The target is a MmcQ/YjbR family DNA-binding protein from Pseudomonadota.

Target sequence: MITRSEIFDYAEKKFDAKPDYPFEKFPHYAVLRHSDDDRWFGLVMDVAKDKLGLDGEGTVEVIDIKCHPQKVDDLKSKPGFRPAYHMNKEHWLTVVLDGSVSKDELFALLDESYELTK

Starting nanobody, numbered sequentially along its chain: EVQLVESGGRLVRTGGSLRLSCAASGSVSDIDLMGWFRQAPGKEREVVALIHIFDGDTWHADFVKGRFTISRDNAKNTVYLQMNSLKPEDTAVYYCAAFELESEKKYWGQGTQVTVSS

Folding the sequences together gives this model.
């Protein structure tokens, strides 16, 4: 099961992007942004499972990533994916960090998000 | 661009109620978050309440303690602040704000004055 720390390590090594925490009221929400213009390419959150239509109590970690609208439509109902939480649902997709999505697949999606937000 | 127009600010007695409105127009499709801020004379602008446009989740500052409620009419691109049990310390200029999260663009209204008399 991939962790937010592993995502942050990947983003730093590949994109020179470090997480920042712009939400004083939500201290665990972390943003990955381009170093040159501060545009967002990832948003990491802990979200109540019922907000995502998931069974069980408590929260789960997610990452929102930007995605081509057609790919959003293809993935949003598959295991480990949900319509974007808090972000625009046409252009963003929520990936649930519960092990349903492999590390390689997640990093490929994060790479794509980085390229789409240039 | 996005334009925000507040209305509804006026003089009310302690214990009274007031509803503020904020109509958004222009390029509103990318607005992810809207909210109300206030600024009393000699003080910094502070967040009162926020609403996430795409999922309807709200947040309210502790100092309003269930007295204020933010809501939205999606059809009119309008957010509201219902203010109950008003106190003299609620006297401030109230500003509507809208945010495009990805690009960190912020839009502000001109403000509407709320005055609570004893």
């Amino acid at each position: 099961m991939i962790t937010r720390s592993e995502i942050f390590d990947y983003a730093e090594k590949k994109f020179d992007a470090k997480p920042d925490y712009p939400f004083e009221k939500f201290p665990h929400y972390a943003v990955l942004r381009h170093s040159d213009d501060d545009r967002w390419f990832g948003l990491v959150m802990d979200v109540a499972k019922d907000k995502l239509g998931l069974d069980g109590e408590g929260t789960v970690e997610v990452i929102d990533i930007k995605c081509h609208p057609q790919k959003v439509d293809d993935l949003k109902s598959k295991p480990g994916f949900r319509p974007a939480y808090h972000m625009n649902k046409e252009h963003w997709l929520t990936v649930v960090l519960d092990g349903s999505v492999s590390k390689d697949e997640l990093f490929a999606l994060l790479d794509e998000s980085y390229e789409l937000t240039k | 661009e996005v334009q925000l127009v507040e209305s509804g600010g006026r003089l009310v007695r302690t214990g009274g109620s007031l509803r503020l409105s904020c109509a958004a127009s222009g390029s509103v499709s990318d607005i992810d978050l809207m909210g109300w801020f206030r600024q009393a004379p000699g003080k910094e602008r502070e967040v009162v309440a926020l609403i996430h446009i795409f999922d309807g989740d709200t947040w309210h500052a502790d100092f309003v303690k269930g007295r204020f409620t933010i809501s939205r009419d999606n059809a009119k691109n309008t957010v509201y602040l219902q203010m109950n049990s008003l106190k003299p310390e609620d006297t401030a200029v109230y500003y509507c704000a809208a945010f495009e999260l990805e690009s960190e663009k912020k839009y502000w209204g001109q403000g509407t004055q709320v005055t609570v008399s004893s």

Every structure and every judgment about binding here comes from prediction, and none has been measured.

## Step 1: Asp57 to Asn

Mutating the binder's Asp57, in CDR2, to Asn makes the modelled interaction much weaker than in the starting design, our first baseline. Asp57 forms a salt bridge with the target's Lys51, hydrogen-bonds to its Tyr85 and rests against its His86. With Asn, no reliable complex is predicted. Since Asn has nearly the same shape, the missing negative charge is the likely cause.

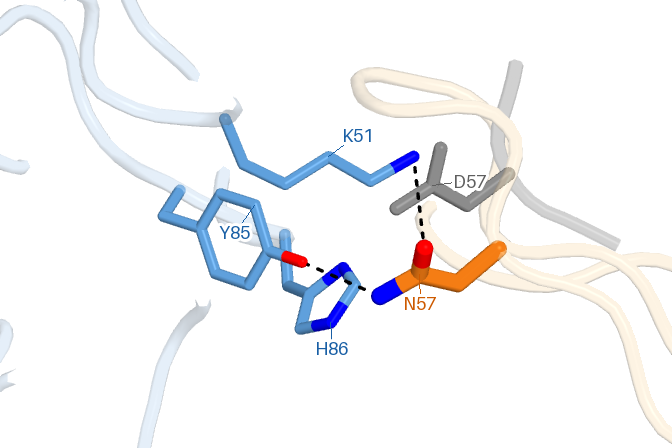
Asp57 to Asn, with the old side chain in gray, the new one in orange, and target residues Lys51, Tyr85 and His86 in blue. Here and below, any dashes link polar atoms that lie close in one sampled model; a bond that most other predictions lack is treated as absent in the text.

## Step 2: Glu104 to Phe

When Glu104 in the binder's CDR3 becomes Phe, predicted affinity decreases sharply. Glu104 pairs with the target's Arg33 and both touches and hydrogen-bonds to its Trp40. Phe can supply neither the charge nor the hydrogen bond, which may be why this variant cannot be placed with confidence.

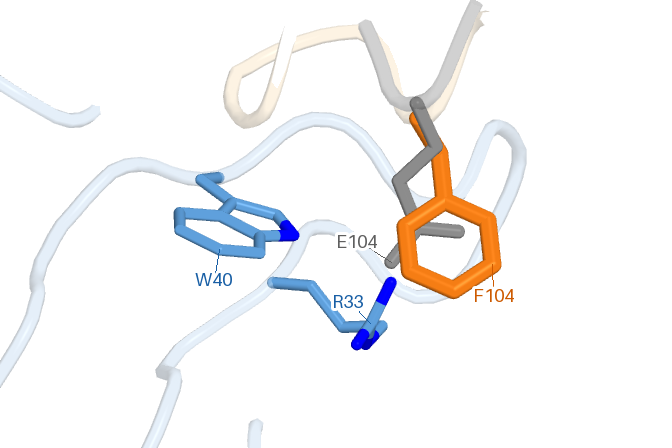
Glu104 to Phe, beside target residues Arg33 and Trp40.

## Step 3: Leu101 to Phe

Changing Leu101 to Phe, also in CDR3, leaves predicted affinity about the same, so the baseline keeps Leu. Leucine lies against the target's Trp40 and Met87, with its backbone hydrogen-bonded to Trp40. Phe preserves all this and also reaches the target's Phe23, without evident benefit in this design.

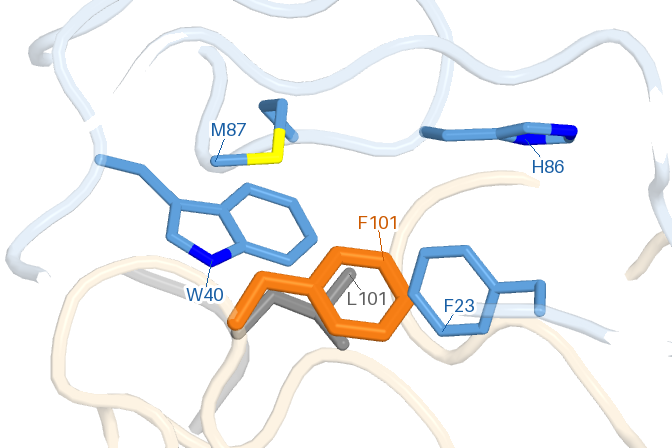
Leu101 to Phe, among target residues Phe23, Trp40, His86 and Met87.

## Step 4: Asp55 to Glu

With CDR2's Asp55 mutated to Glu, the modelled interaction is essentially unchanged, and the baseline stands. Asp55 sits against the target's His86, hydrogen-bonding to its backbone and side chain. The longer Glu keeps those bonds, touches the target's Tyr85 and forms a salt bridge with its Lys89. Other binder residues gain contacts with the target's Asn88 and Lys89. Additional contacts, then, need not add up to a better design.

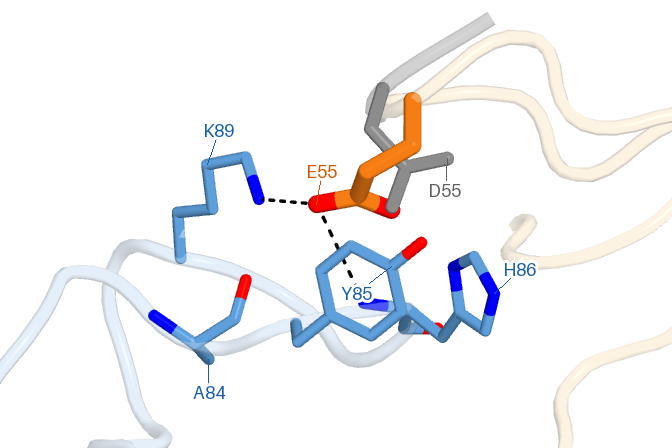
Asp55 to Glu, with target residues Ala84, Tyr85, His86 and Lys89.

## Step 5: Trp59 to Glu

The Trp59 to Glu variant is expected to be a far weaker binder. This CDR2 tryptophan lies against the target's Lys25 and Phe26, and with Glu the prediction finds no convincing binding mode. A smaller, charged side chain probably cannot replace the broad nonpolar face of the ring.

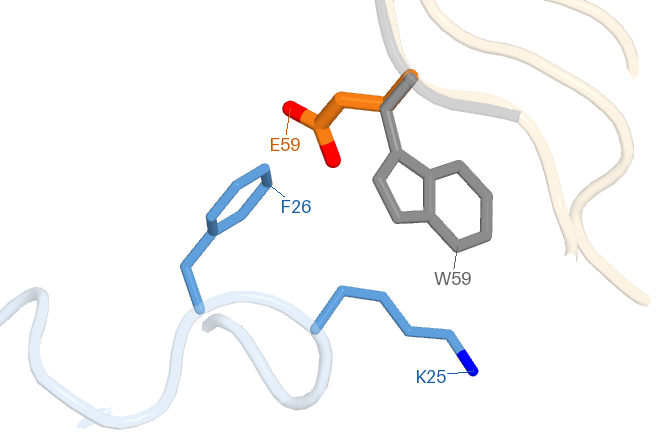
Trp59 to Glu, with the variant laid onto the baseline's pose beside target residues Lys25 and Phe26.

## Step 6: His52 to Phe

Mutating His52 to Phe in CDR2 makes the modelled interaction much stronger, and this design becomes the baseline. Histidine contacts only the target's His86, whereas Phe also meets its Phe23 and Phe26. Elsewhere, the backbone of binder Ser29 gains a hydrogen bond to target Asn88. A nonpolar ring plausibly suits this aromatic cluster better than the more polar histidine.

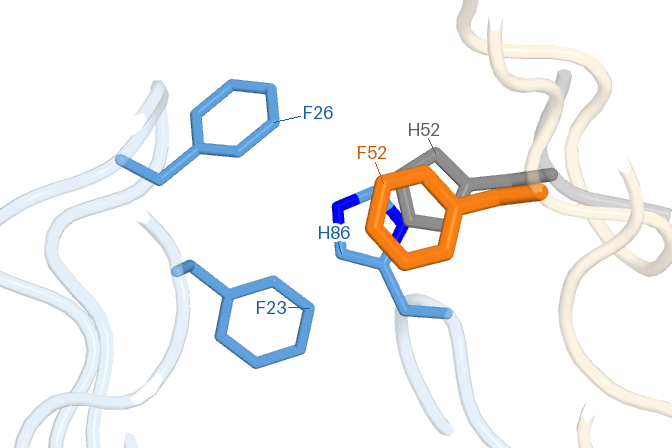
His52 to Phe, among target residues Phe23, Phe26 and His86.

## Step 7: Phe52 to Leu

Replacing the new Phe52 with Leu decreases predicted affinity. Leu still touches the target's Phe23 and Phe26, but trades His86 for Tyr29 as the binder shifts. The binder's Leu33 and Leu50 come against target Phe26, while its Phe54 leaves target Met87 and Asn88 and its Ser29 loses the hydrogen bond. Nonpolar character alone seems insufficient to hold the earlier arrangement.

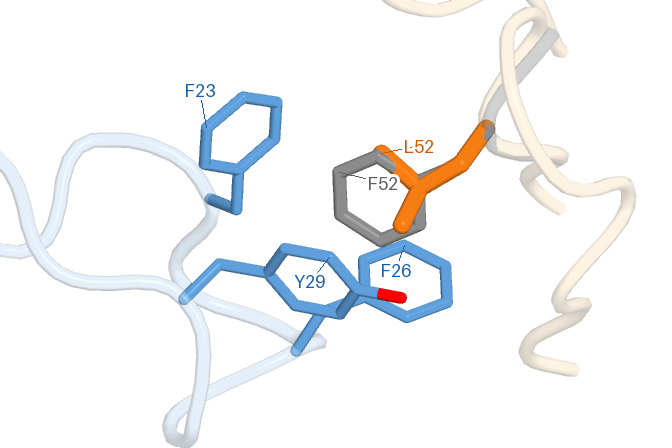
Phe52 to Leu, with the old binder laid onto the new pose near target residues Phe23, Phe26 and Tyr29.

## Step 8: Glu102 to Phe

With Glu102 in CDR3 changed to Phe, the design is expected to be a weaker binder. Glu102 forms salt bridges with the target's Arg39 and Lys66, touches its Trp92 and shares a backbone hydrogen bond with its Trp40. Phe keeps the backbone bond and lies against target Arg39, Trp40, Trp92 and Thr117, but this packing apparently cannot repay the lost charge pairing.

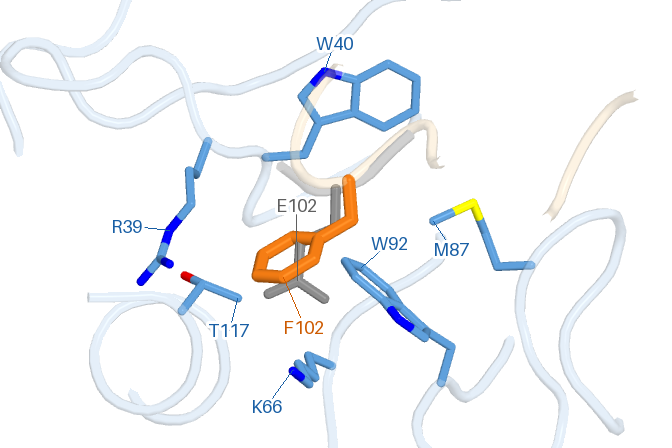
Glu102 to Phe, with target residues Arg39, Trp40, Lys66, Trp92 and Thr117.

## Step 9: Asp32 to Gln

When Asp32 in CDR1 becomes Gln, the modelled interaction gets weaker. Asp32 only grazes the target's His86, Met87 and Asn88, while Gln settles against Met87. Meanwhile, binder Leu101 loses that methionine, and binder Glu102 loses its salt bridge to target Arg39, though it gains a hydrogen bond to target Trp92. The cost may therefore come from disturbing CDR3.

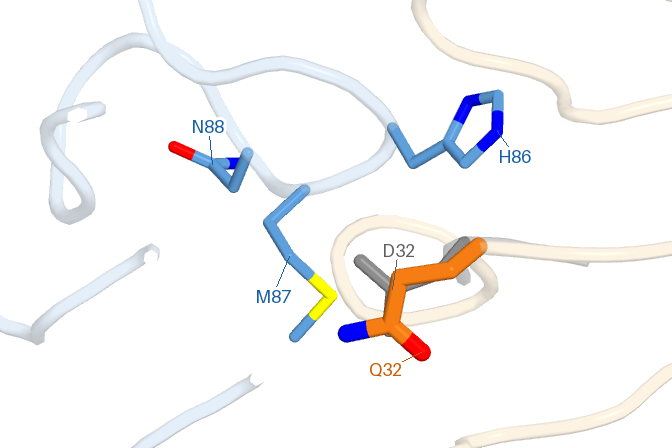
Asp32 to Gln, beside target residues His86, Met87 and Asn88.

## Step 10: Phe52 to Gln

Mutating Phe52 to Gln greatly decreases predicted affinity. The baseline's ring nestles among the target's Phe23, Phe26 and His86, but the Gln variant has no dependable placement. A flexible, polar amide is presumably a poor partner for these rings.

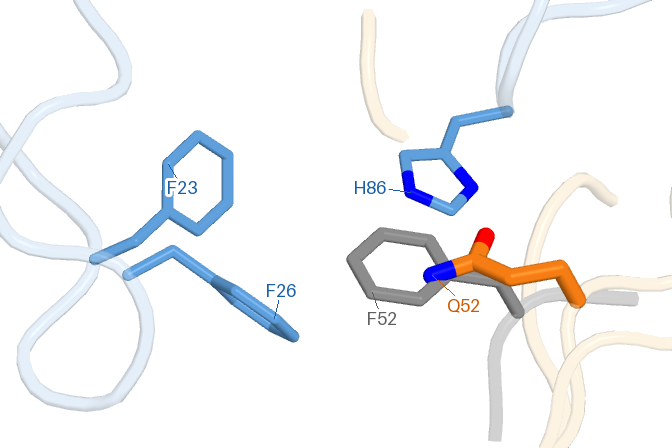
Phe52 to Gln, with target residues Phe23, Phe26 and His86.

## Step 11: Phe52 to Asn

The Phe52 to Asn variant is also expected to be a much weaker binder. The shorter amide again leaves the complex uncertain, so its contacts cannot be read. Taken together, the variants at this position suggest that the target's aromatic cluster prefers a large nonpolar ring.

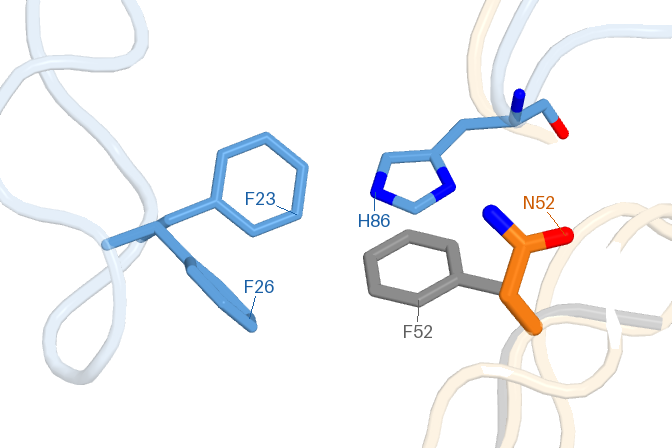
Phe52 to Asn, with the variant laid onto the baseline's pose near target residues Phe23, Phe26 and His86.

## Step 12: Glu102 to Arg

With Glu102 mutated to Arg, the modelled interaction gets far weaker. A positive side chain replaces the acid that paired with the target's Arg39 and Lys66, and no trustworthy complex emerges. Charge repulsion would explain why Arg costs more than the neutral Phe.

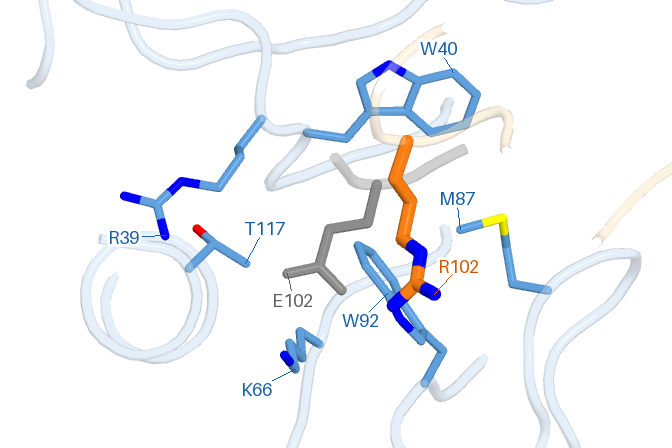
Glu102 to Arg, among target residues Arg39, Trp40, Lys66 and Trp92.

## Step 13: Leu101 to Phe

Leu101 to Phe, now made alongside Phe52, increases predicted affinity and joins the baseline. Here Leu and Phe alike touch the target's Phe23, Trp40 and Met87 and keep the backbone bond to Trp40. Binder Ser29 loses its hydrogen bond and Glu102 some packing, so the contacts do not explain the gain. The same mutation is neutral in step 3, with His52, so perhaps the binder's phenylalanines fill the space around target Phe23 better together.

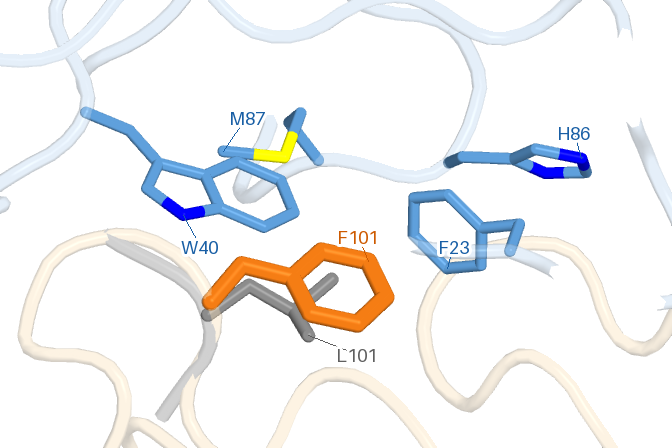
Leu101 to Phe, beside target residues Phe23, Trp40, His86 and Met87.

## Step 14: Asp55 to Ser

Changing Asp55 to Ser makes the modelled interaction much weaker. Ser still touches the target's Tyr85 and His86 and bonds to the histidine side chain, but the hydrogen bond to the His86 backbone disappears. Losing that bond, the negative charge or both probably outweighs a new contact between binder Phe54 and target His86.

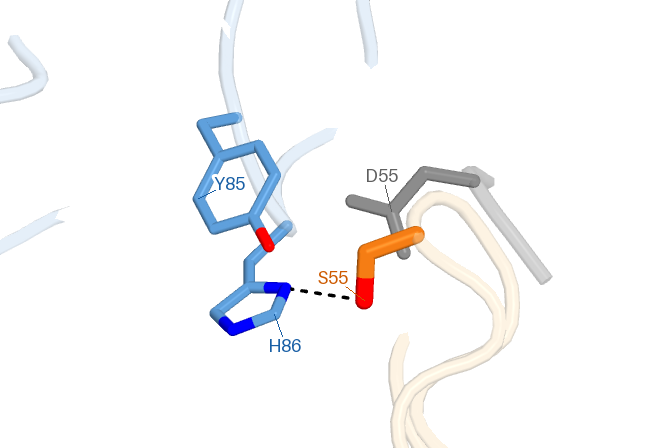
Asp55 to Ser, with target residues Tyr85 and His86.

## Step 15: Glu102 to Ser

When Glu102 becomes Ser, predicted affinity decreases steeply. Ser retains the backbone pairing with the target's Trp40 and adds a hydrogen bond to that backbone. However, it gives up the salt bridges to target Arg39 and Lys66 and the packing against Lys66 and Trp92. It likely suffers from lacking both charge and bulk.

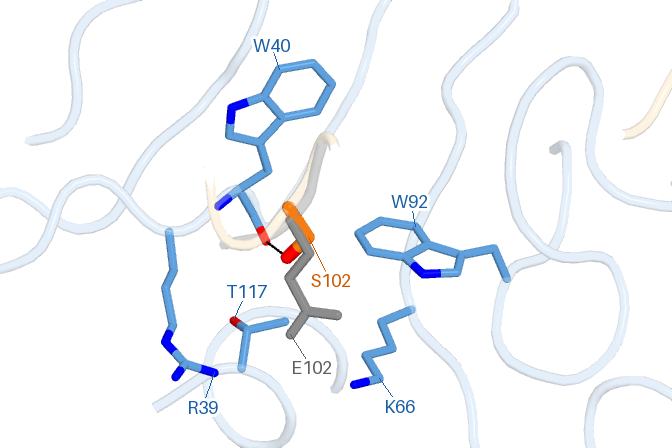
Glu102 to Ser, among target residues Arg39, Trp40, Lys66, Trp92 and Thr117.

## Step 16: Glu104 to Asp

The Glu104 to Asp variant is expected to be a stronger binder and becomes the baseline. Asp keeps the salt bridge to the target's Arg33 and the hydrogen bond to its Trp40. It also loses packing against that tryptophan and sits near the like-charged target Asp38, so the contacts offer no clear reason for the improvement. Possibly the shorter acid gives up less flexibility on binding.

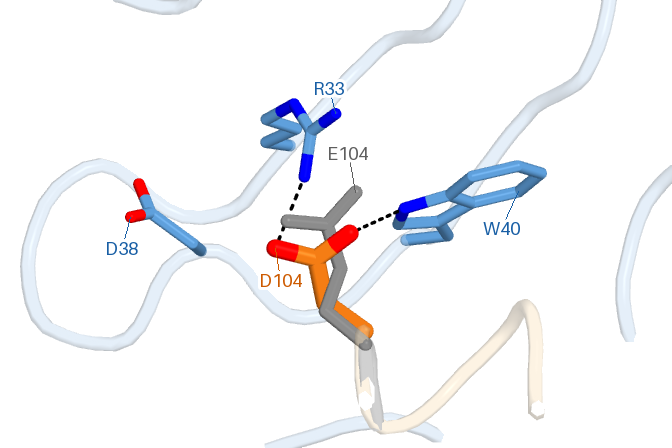
Glu104 to Asp, beside target residues Arg33, Asp38 and Trp40.

## Step 17: Asp55 to Glu

Asp55 to Glu, made on the current baseline, decreases predicted affinity, so Asp stays. As in step 4, Glu preserves the bonds to the target's His86 and reaches its Tyr85 and Lys89. Binder Glu102 also gains a hydrogen bond to target Trp92. These contacts do not account for the decline, but the comparison shows that a mutation's effect can depend on the rest of the sequence.

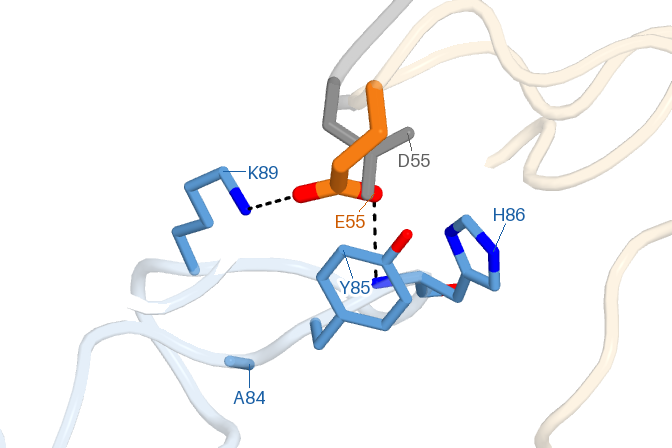
Asp55 to Glu, near target residues Ala84, Tyr85, His86 and Lys89.

## What the predictions favor

The best design carries His52 to Phe, Leu101 to Phe and Glu104 to Asp. Its interface is confidently modelled, and it is expected to be a much stronger binder than the start.

Final sequence: EVQLVESGGRLVRTGGSLRLSCAASGSVSDIDLMGWFRQAPGKEREVVALIFIFDGDTWHADFVKGRFTISRDNAKNTVYLQMNSLKPEDTAVYYCAAFEFESDKKYWGQGTQVTVSS

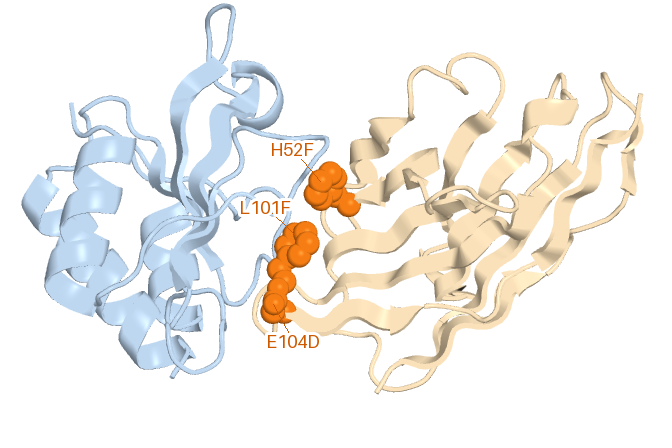
The whole final complex, with the target in pale blue, the binder in pale orange and the side chains that differ from the start as orange spheres.

The predictions favor aromatic side chains against the target's nonpolar loop residues. In the binder, that means Phe52 against target Phe26 and His86, Trp59 against target Lys25 and Phe26, and, once Phe52 is present, Phe101 against target Phe23, Trp40 and Met87.

Around these rings, they favor acids on the binder: Asp55 for target His86, Asp57 for target Lys51 and Tyr85, Glu102 for target Arg39 and Lys66, and Asp104 for target Arg33 and Trp40. Length matters too, with Asp preferred over Glu at positions 55 and 104 in the final design.

They disfavor removing or reversing these negative charges, putting Leu or a polar residue at binder position 52, placing Glu at 59, and introducing Gln at 32. Preserving charge pairs and aromatic packing is a better guide here than simply adding contacts.